# Reading a Binder Interface on a Sigma Subunit: Worked Problems

The target is RNA polymerase subunit sigma from Clostridiaceae, possibly only one domain of it. The binder is a minibinder of 82 residues. Everything said here about structure and binding is inferred by computation, not observed in an experiment.

Target sequence: MAKKTLKINNKEFNFNMTNRTIIELDDIYGNAGTIFDGLMNGKKFFSNAVKLLSVSCVEKKWSFDEMVDTLSSTALYSEVPSLAMAVFLDYIGVDKKEKN

Starting binder sequence: NEEESYELELSLSEDGNSEVTLEADDFESIKHAFNLFKRMLENYIKELKEEGVPEEIIEEAEKLLDQLETEFEKEEERDAAQ

Backbone model:
């Protein structure tokens, strides 16, 4: 069972990326590919991670500002970047099915 | 069929505040995920160093990379035993 979780204000949230979250990233930020490229190459890592997680949360729709204002500095520096990486990797490569 | 699943299990913080498990159906897929995750973490650590982030945060990221490598070694051993 894939697990991708973060506790925010003592509540556990689950994160999972889908085709819908990619479309939402495009709609909100203009180019989801820029966010993914940043995560892959270590560019604007904190902002790109928050953008990805805000749309990937299963339990709640976060705005960018709401997530930034709610996260502790410790979570932002220590947990959020790595979590975003894992969420992205789970979507693109871990259980990929070939198109037939 | 339950024995054919591979995974990388990581705790992103010492208090269990964030947990990650990546899963794949075969060794090639989990190896690919490992290589990408390692590359992303290495790029992240490089960025942290260039920005002058406190050493404690860099050390946490490096510990996570070590954790990832340890988890992958377990999957390598499991694959070799099959």
């Amino acid at each position: 069972m894939a697990k991708k979780t973060l506790k925010i204000n003592n509540k556990e949230f689950n994160f999972n990326m889908t085709n819908r979250t990619i479309i939402e990233l495009d709609d909100i930020y203009g180019n989801a590919g820029t966010i993914f490229d940043g995560l892959m190459n270590g560019k604007k890592f904190f902002s790109n991670a928050v953008k990805l997680l805000s749309v990937s949360c299963v339990e709640k729709k976060w705005s960018f500002d709401e997530m930034v204002d709610t996260l502790s500095s410790t979570a932002l520096y220590s947990e959020v970047p790595s979590l975003a990486m894992a969420v992205f990797l789970d979507y693109i490569g871990v259980d990929k099915k070939e198109k037939n | 069929n339950e024995e054919e699943s591979y995974e990388l299990e990581l705790s992103l913080s010492e208090d269990g505040n964030s947990e990650v498990t990546l899963e794949a159906d075969d060794f090639e897929s989990i190896k690919h995920a490992f290589n990408l995750f390692k590359r992303m973490l290495e790029n992240y650590i490089k960025e942290l160093k260039e920005e002058g982030v406190p050493e404690e945060i860099i050390e946490e990221a490096e510990k996570l990379l070590d954790q990832l490598e340890t988890e992958f070694e377990k999957e390598e051993e499991r694959d070799a035993a099959q």

The site poses two chemical problems at once. One part is a target strand, Lys3 to Lys7, which offers backbone hydrogen-bonding groups and positive charge. The other is a helical surface, where Leu39, Met40, Phe45, Met85, Ala86 and Leu89 are greasy, while Ser78, Glu79 and Ser82 add polar groups. The starting binder sets its strand 2 against the first part and its helices against the second. Each problem below asks what a set of swaps does to the template, meaning the best design so far.

## 1. Leu22Val, Glu23Asp, Phe37Tyr

In the template, binder Leu22 packs against target Ala86 and Asp90. The Glu23 side chain hydrogen-bonds to the backbone of target Met1 and Ala2, and Phe37 lies on Met85, Ala86 and Leu89. What happens when all three are swapped?

Prediction: The mutant comes out behind, and the template stays. Val22 has no steady target contact and Asp23 touches only Ala2. Tyr37 keeps its three neighbours and adds a hydrogen bond to the backbone of Ser82. Away from the swaps, binder Asn17 loses its side-chain contacts with Lys7 and Glu79. The shorter side chains at 22 and 23 probably reach less of the target, though the three effects cannot be separated.

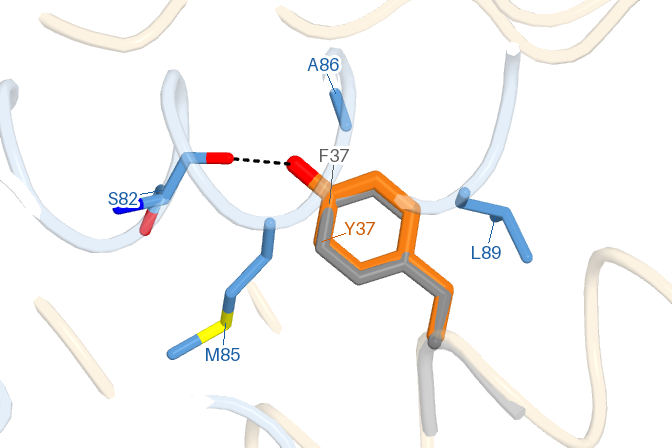
Close-up of Phe37Tyr, with the old side chain in gray, the new one in orange, and target residues Ser82, Met85, Ala86 and Leu89 in blue. In every panel, a dashed line is a polar contact in that particular model; the description keeps to bonds found in a majority of the models.

## 2. Thr21Arg, Asn43Ala

Binder Thr21, in strand 2, pairs backbone to backbone with target Lys3 and packs on it. On helix 1, the Asn43 side chain hydrogen-bonds to the backbone of target Met40 and rests on Asn41. Can the interface take a long charged residue at 21 and a small one at 43?

Prediction: Predicted affinity falls sharply, so the template is unchanged. Arg21 keeps the backbone pairing but not the packing. Ala43 still touches Asn41 but has lost the hydrogen bond, and Asn17 again loses side-chain contacts. A likely contributor is repulsion between Arg21 and Lys3, both positive.

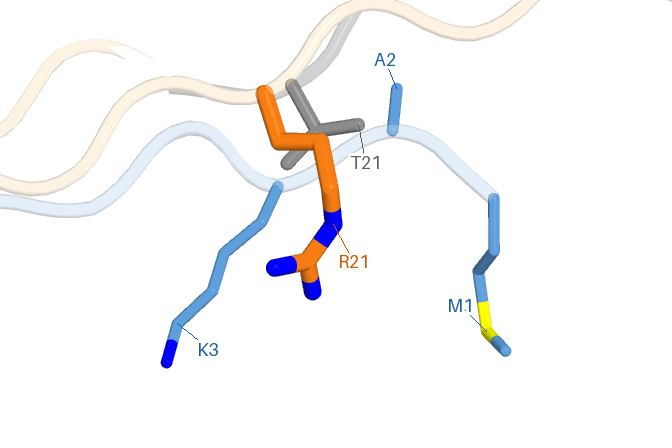
Close-up of Thr21Arg with target residues Met1, Ala2 and Lys3.

## 3. Thr21Val, Leu64Phe

The same Thr21 is now swapped for a nonpolar residue of similar size. Binder Leu64, on helix 2, only grazes target Ser82 and becomes a larger aromatic. Does more nonpolar surface help?

Prediction: The modelled interface deteriorates, and the template is kept. Yet Val21 packs on both Ala2 and Lys3 with its pairing intact, and Phe64 now packs on Ser82. The contacts at the swapped positions therefore do not explain the result. Asn17 does lose its side-chain contacts with Lys7 and Glu79, which may be part of the cost.

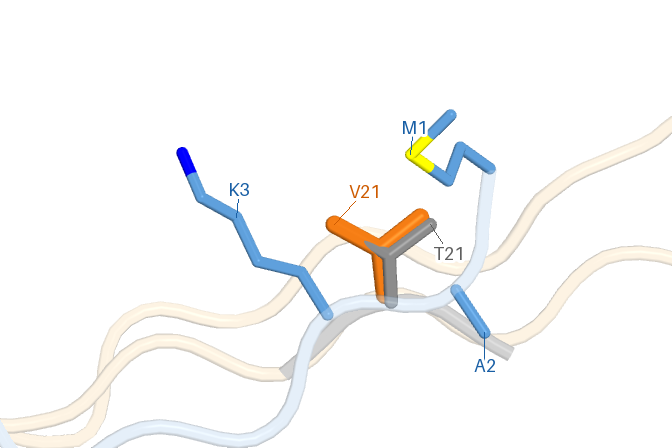
Close-up of Thr21Val with target residues Met1, Ala2 and Lys3.

## 4. Met40Leu

Binder Met40 sits on helix 1 among target Leu39, Met40, Met85 and Leu89. Leucine is also greasy but differs in shape. Is it an equal replacement?

Prediction: It is not; this mutant ranks behind the template, which stands. Leu40 keeps all four neighbours and even adds Phe88, but the whole binder shifts. Ser13 loses its hydrogen bond to Glu79, and Leu12 trades Leu83 for Ala86. Since this is a single swap, the loss belongs to it. The inference is that the cost lies in the shifted pose rather than in poorer packing at 40.

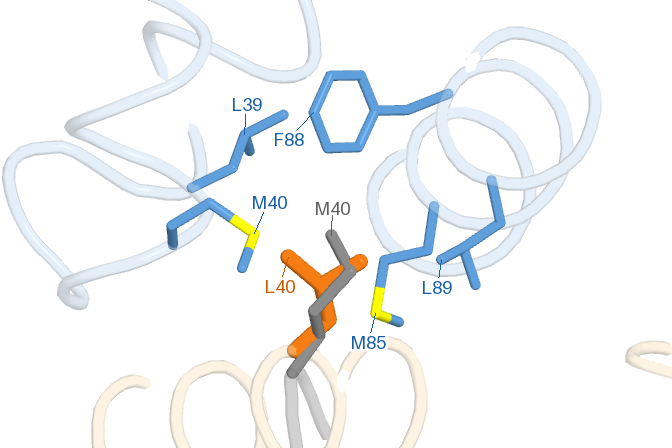
Close-up of Met40Leu with target residues Leu39, Met40, Met85, Phe88 and Leu89.

## 5. Glu19Gln, Glu47Gln, Ile57Leu

Binder Glu19 forms a salt bridge with target Lys3 while its backbone hydrogen-bonds with Thr5. Glu47 packs on Gly42, and Ile57 on Tyr77. What follows when two negative charges are neutralized and one greasy residue is reshaped?

Prediction: Predicted affinity falls, and none of the swaps is carried forward. Gln19 keeps one backbone link to Thr5 but no salt bridge. Gln47 merely skims Gly42 and Phe45, while Leu57 still packs on Tyr77. The loss of charge attraction to Lys3 is a plausible reason, although three swaps came together.

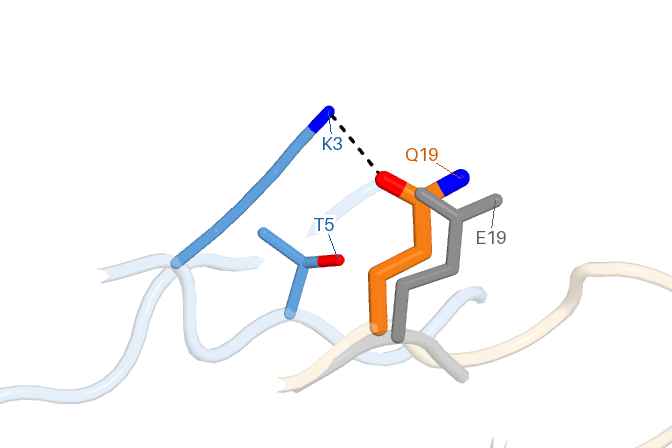
Close-up of Glu19Gln with target residues Lys3 and Thr5.

## 6. Glu14Asp, Asn17Ser, Thr21Ile

Binder Asn17, in a loop, pairs with the backbone of target Lys7, and its side chain also hydrogen-bonds to that backbone and to Glu79. Glu14 has no steady contact, and Thr21 lies along Lys3. How does this combination fare?

Prediction: The mutant falls behind, leaving the template as it was. Ser17 comes close to Leu6 and Lys7 without holding either, and the link to Glu79 is gone. Ile21 keeps the contacts Thr21 had, and Asp14 still touches nothing. Serine's shorter side chain probably cannot replace what asparagine does here.

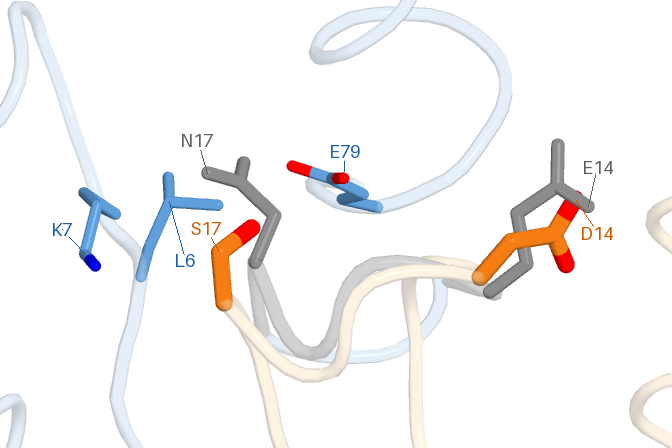
Close-up of Asn17Ser and Glu14Asp with target residues Leu6, Lys7 and Glu79.

## 7. Asn17His, Tyr44Phe, Glu60Lys

Asn17 is tested again, now with a larger polar ring. Binder Tyr44 packs on target Phe45, Pro81 and Met85 and hydrogen-bonds to the backbone of Tyr77; Glu60 hydrogen-bonds to Ser78. What do the three swaps do together?

Prediction: Once more the modelled interface deteriorates, and the template remains. His17 packs on Lys7 and makes a backbone hydrogen bond to Thr5, but loses Glu79 and the pairing with Lys7. Phe44 adds Phe46 to its greasy neighbours without the hydrogen bond, and Lys60 only brushes Thr74 and Ser78. The lost polar contacts at 17 are a likely part of the cost, not a proven one.

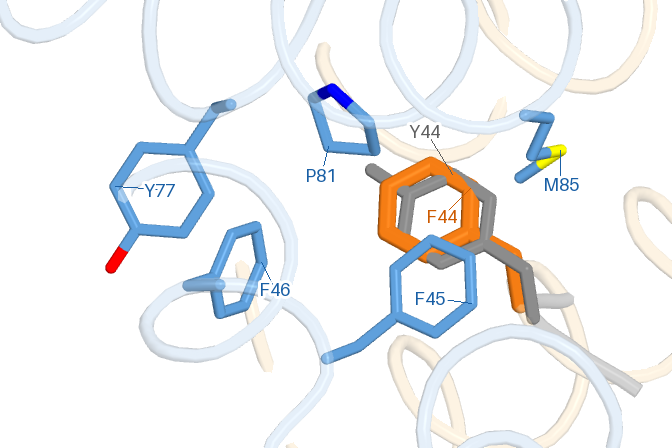
Close-up of Tyr44Phe with target residues Phe45, Phe46, Tyr77, Pro81 and Met85.

## 8. Leu22Glu, Met40Asp, Tyr44Phe

Two greasy binder residues become acids: Leu22, beside target Ala86 and Asp90, and Met40, amid Leu39, Met40, Met85 and Leu89. Tyr44 again loses its hydroxyl. Can the site accommodate this?

Prediction: This mutant comes out far behind, and the template is retained. No reliable bound arrangement is predicted, so there are no new contacts to read. A reasonable inference is that Asp40 puts charge where the target is greasy, while Glu22 would sit near the like-charged Asp90.

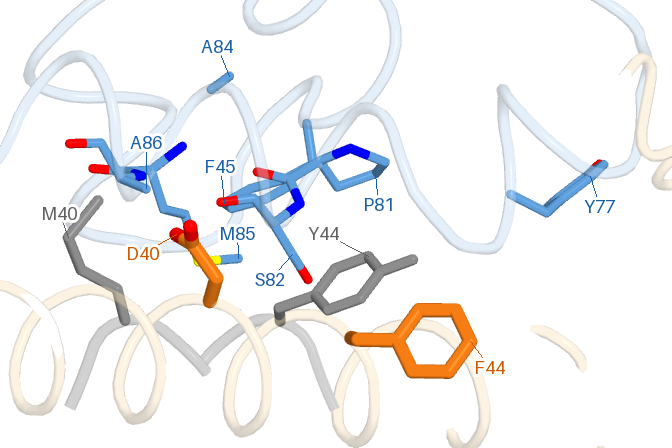
Close-up of Tyr44Phe and Met40Asp, laid onto the earlier design's pose, with target residues Phe45, Tyr77, Pro81, Ser82, Ala84, Met85 and Ala86.

## 9. Glu23Pro, Leu36Met, Tyr44Ile

Binder Glu23, in strand 2, holds the backbone of target Met1 and Ala2 through its side chain. Leu36 packs on Leu89, and Tyr44 sits by Phe45, Pro81 and Met85. Does the interface survive these swaps?

Prediction: Predicted affinity drops by a large margin, so the template carries on. The model again settles on no dependable pose, and individual contacts cannot be judged. Proline fits poorly within strands and cannot supply glutamate's side-chain hydrogen bonds, so Pro23 is a likely contributor.

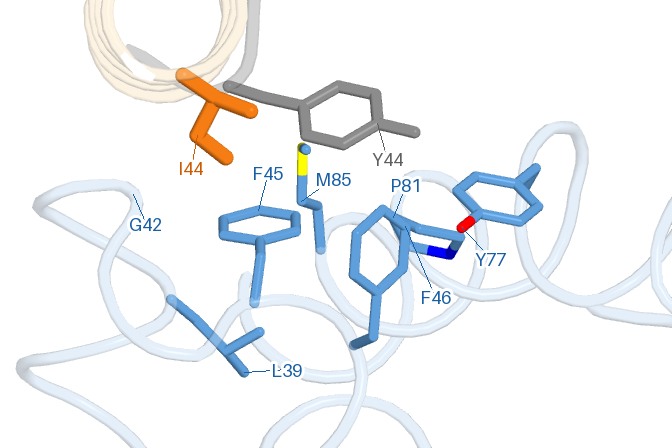
Close-up of Tyr44Ile, laid onto the earlier design's pose, with target residues Leu39, Gly42, Phe45, Phe46, Tyr77, Pro81 and Met85.

## 10. Thr21Ile, Tyr44Leu

Both positions are familiar: Thr21 packs on target Lys3, and Tyr44 combines greasy packing with a hydrogen bond to the backbone of Tyr77. What if both become aliphatic?

Prediction: The mutant comes out ahead and becomes the new template, carrying Ile21 and Leu44. Ile21 packs on Ala2 as well as Lys3 and keeps its backbone pairing. Leu44 still packs on Phe45, Pro81 and Met85, without the hydrogen bond. Asn17 loses its side-chain contacts with Lys7 but keeps Glu79. Added nonpolar surface at 21 may help, but the pair is not separated.

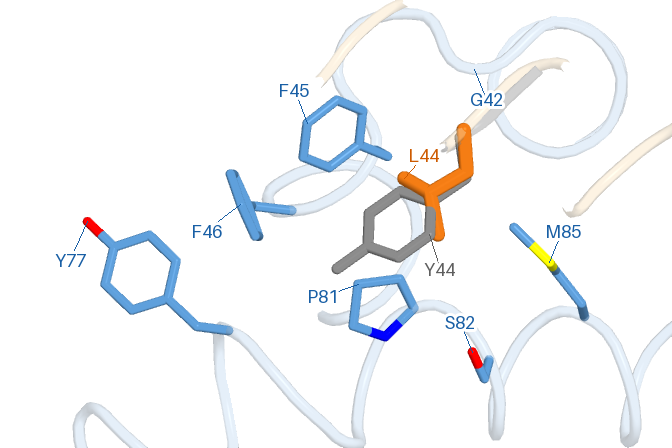
Close-up of Tyr44Leu with target residues Gly42, Phe45, Phe46, Tyr77, Pro81, Ser82 and Met85.

## 11. Ser18Ala, Asp25Asn, Phe37Leu

The binder's Ser18 side chain hydrogen-bonds to the backbone of target Thr5 and packs on Leu6 and Glu79. Asp25 packs on Lys97, and Phe37 covers Met85, Ala86 and Leu89. How much do these details matter together?

Prediction: A great deal: the modelled interface deteriorates badly, and the template holds. Ala18 keeps its packing but not its hydrogen bond, Asn25 has no steady contact, and Leu37 no longer reaches Ala86. Ile21 also loses Ala2. The likeliest reading is that several modest losses add up, with no single culprit shown.

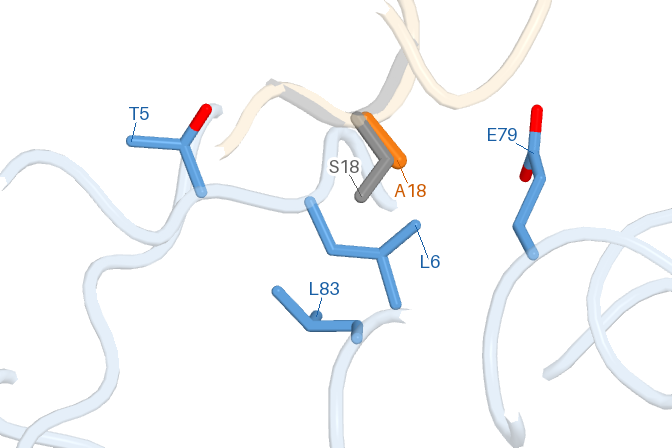
Close-up of Ser18Ala with target residues Thr5, Leu6, Glu79 and Leu83.

## 12. Glu14Lys, Ile21Val

Binder Ile21 packs on target Ala2 and Lys3, while Glu14 has no steady contact. Does trimming one and reversing the charge of the other change anything?

Prediction: Predicted affinity falls, and Ile21 and Glu14 remain in the template. Val21 shows the same contacts as Ile21, and Lys14 still touches nothing steadily. The contacts leave this result unexplained.

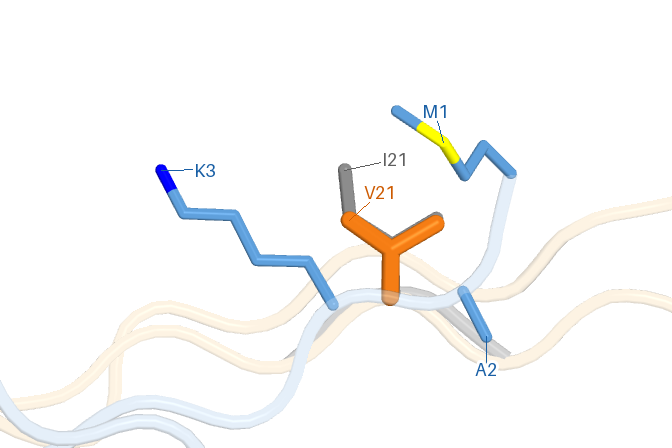
Close-up of Ile21Val with target residues Met1, Ala2 and Lys3.

## 13. Leu64His

Binder Leu64, on helix 2, barely meets target Ser82. What does a polar ring do in its place?

Prediction: The modelled interface improves, and His64 joins the template. It packs on Ser82 and hydrogen-bonds to it. Nearby, Leu12 gains packing on Glu79 and Glu60 on Ser78. As the only swap, His64 earns the credit, probably because a polar side chain suits a serine better than leucine does.

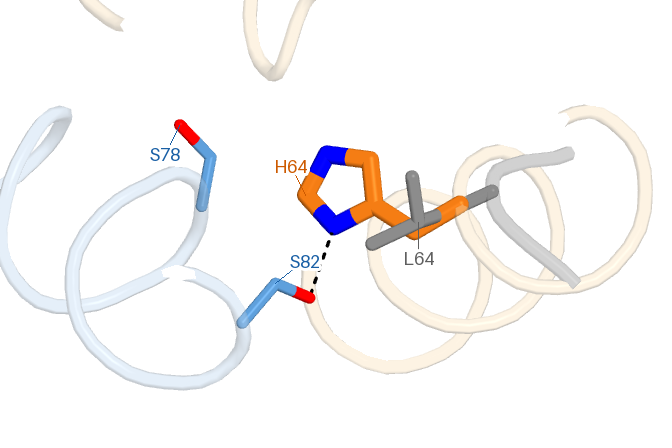
Close-up of Leu64His with target residues Ser78 and Ser82.

## 14. Glu19Lys, Leu41Met

Binder Glu19 packs on target Lys3 and pairs with Thr5 through its backbone; Leu41 packs on Met85. What if the charge at 19 is reversed and Leu41 becomes methionine?

Prediction: The mutant ranks behind, so the template does not move. Lys19 still packs on Lys3 but keeps only one backbone link to Thr5, and Met41 holds Met85. Elsewhere, Ser13 loses its hydrogen bond to Glu79 and Asn17 its pairing with Lys7. Placing like charges together at Lys3 is a probable cost.

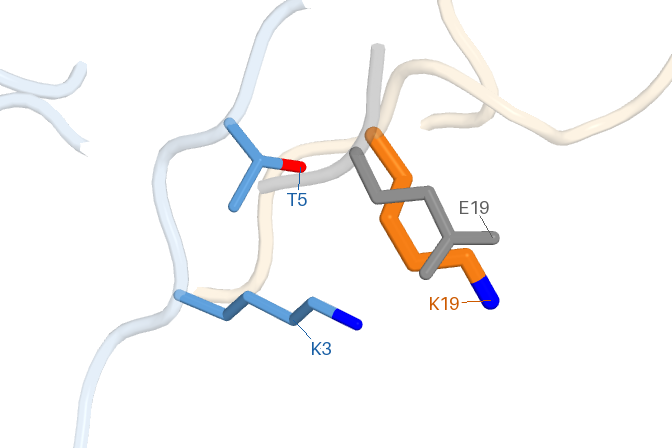
Close-up of Glu19Lys with target residues Lys3 and Thr5.

## 15. Gly16Ala, Glu19Gln, Leu22Ala

Binder Gly16 grazes target Lys7, Glu19 lies by Lys3, and Leu22 packs on Ala86 and Asp90. Can all three be changed to small or neutral residues?

Prediction: Predicted affinity collapses relative to the template, which is kept. No trustworthy pose emerges, so the new contacts are unknown. Lost greasy surface at 22 and lost negative charge at 19 may both contribute.

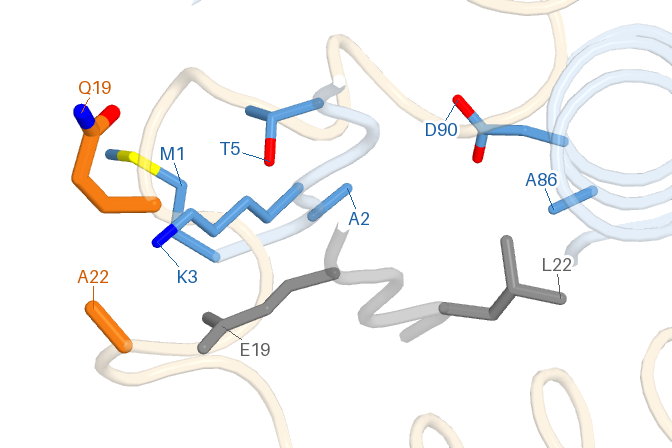
Close-up of Glu19Gln and Leu22Ala, laid onto the earlier design's pose, with target residues Met1, Ala2, Lys3, Thr5, Ala86 and Asp90.

## 16. Glu3Pro, Ala33Leu, Glu60Ala

Binder Ala33, on helix 1, just grazes target Leu89. Glu60 packs on Ser78, and Glu3 has no steady contact. What do these swaps bring?

Prediction: The mutant moves ahead, and all three swaps enter the template. Leu33 packs on Leu89, Gly93 and Val94, Ala60 still packs on Ser78, and Pro3 remains free of the target. The larger greasy side chain at 33 is the clearest gain in contact, though the swaps were not tested apart.

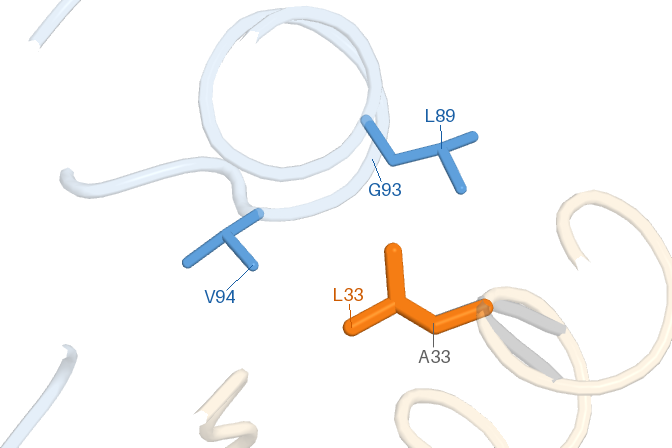
Close-up of Ala33Leu with target residues Leu89, Gly93 and Val94.

## 17. Ser13Leu, Phe37Gly

Binder Ser13 hydrogen-bonds to target Glu79, and Phe37 packs on Met85, Ala86 and Leu89. What if the first becomes greasy and the second loses its side chain?

Prediction: The result is essentially level, and the template stays in place. Leu13 packs on Ser78 and Glu79, while Gly37 barely reaches Met85 and Leu89. Leu12 swaps its earlier partners for Ser78, and Leu10 gains a backbone hydrogen bond to Ser82. New contacts near 13 may offset the loss at 37.

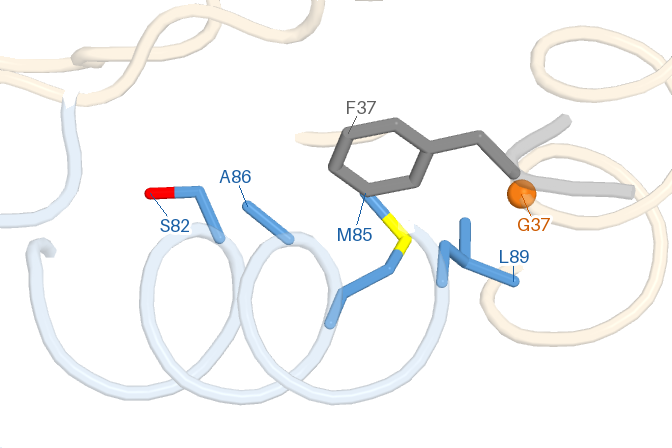
Close-up of Phe37Gly with target residues Ser82, Met85, Ala86 and Leu89.

## The final design

The best design overall is the mutant from problem 16. It carries Glu3Pro, Thr21Ile, Ala33Leu, Tyr44Leu, Glu60Ala and Leu64His, and is predicted to be far better than the start, with a confidently modelled interface.

Final binder sequence: NEPESYELELSLSEDGNSEVILEADDFESIKHLFNLFKRMLENLIKELKEEGVPEEIIEAAEKHLDQLETEFEKEEERDAAQ

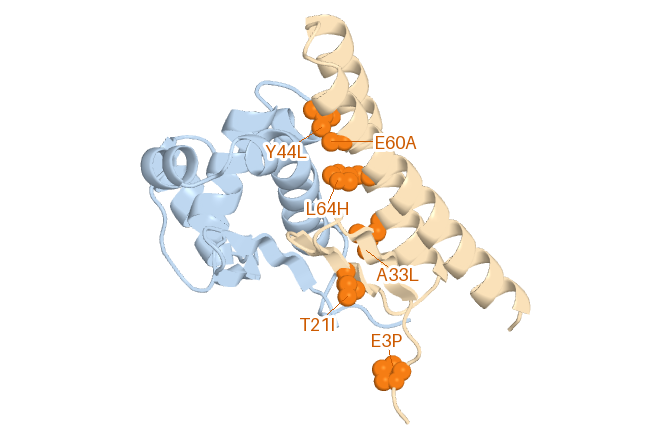
The whole final complex, with the target in pale blue, the binder in pale orange, and the side chains that differ from the start as orange spheres.

## What this target wants from a binder

Along the target's strand, the predictions favor a binder strand that keeps its backbone pairing. Position 19 favors a negative charge facing Lys3: every mutant with Gln or Lys there falls behind, though always with other swaps. Position 21 favors Ile; Val trails in both its mutants and Arg's mutant fares far worse, but Ile also appears in one losing combination. Asn17 is worth keeping for its polar contacts with Lys7 and Glu79, since the Ser and His mutants both lose ground.

Against the helices, the predictions favor greasy side chains. Met40 is the best residue tried at its position, and even Leu costs something. Leu22 should stay large and nonpolar, as the mutants with Val, Ala and Glu all fall behind. Leu33 is a promising way to cover Leu89, Gly93 and Val94, and Leu44 works beside Phe45 and Met85. Phe37 makes good contacts, but the level result with Gly37 leaves its importance in doubt. Near Ser82, His64 is the most clearly supported swap, because it was tested alone.

What to avoid is positive charge beside Lys3, acids in the greasy groove, and proline at position 23. These warnings rest on combined swaps, so they are cautions rather than rules.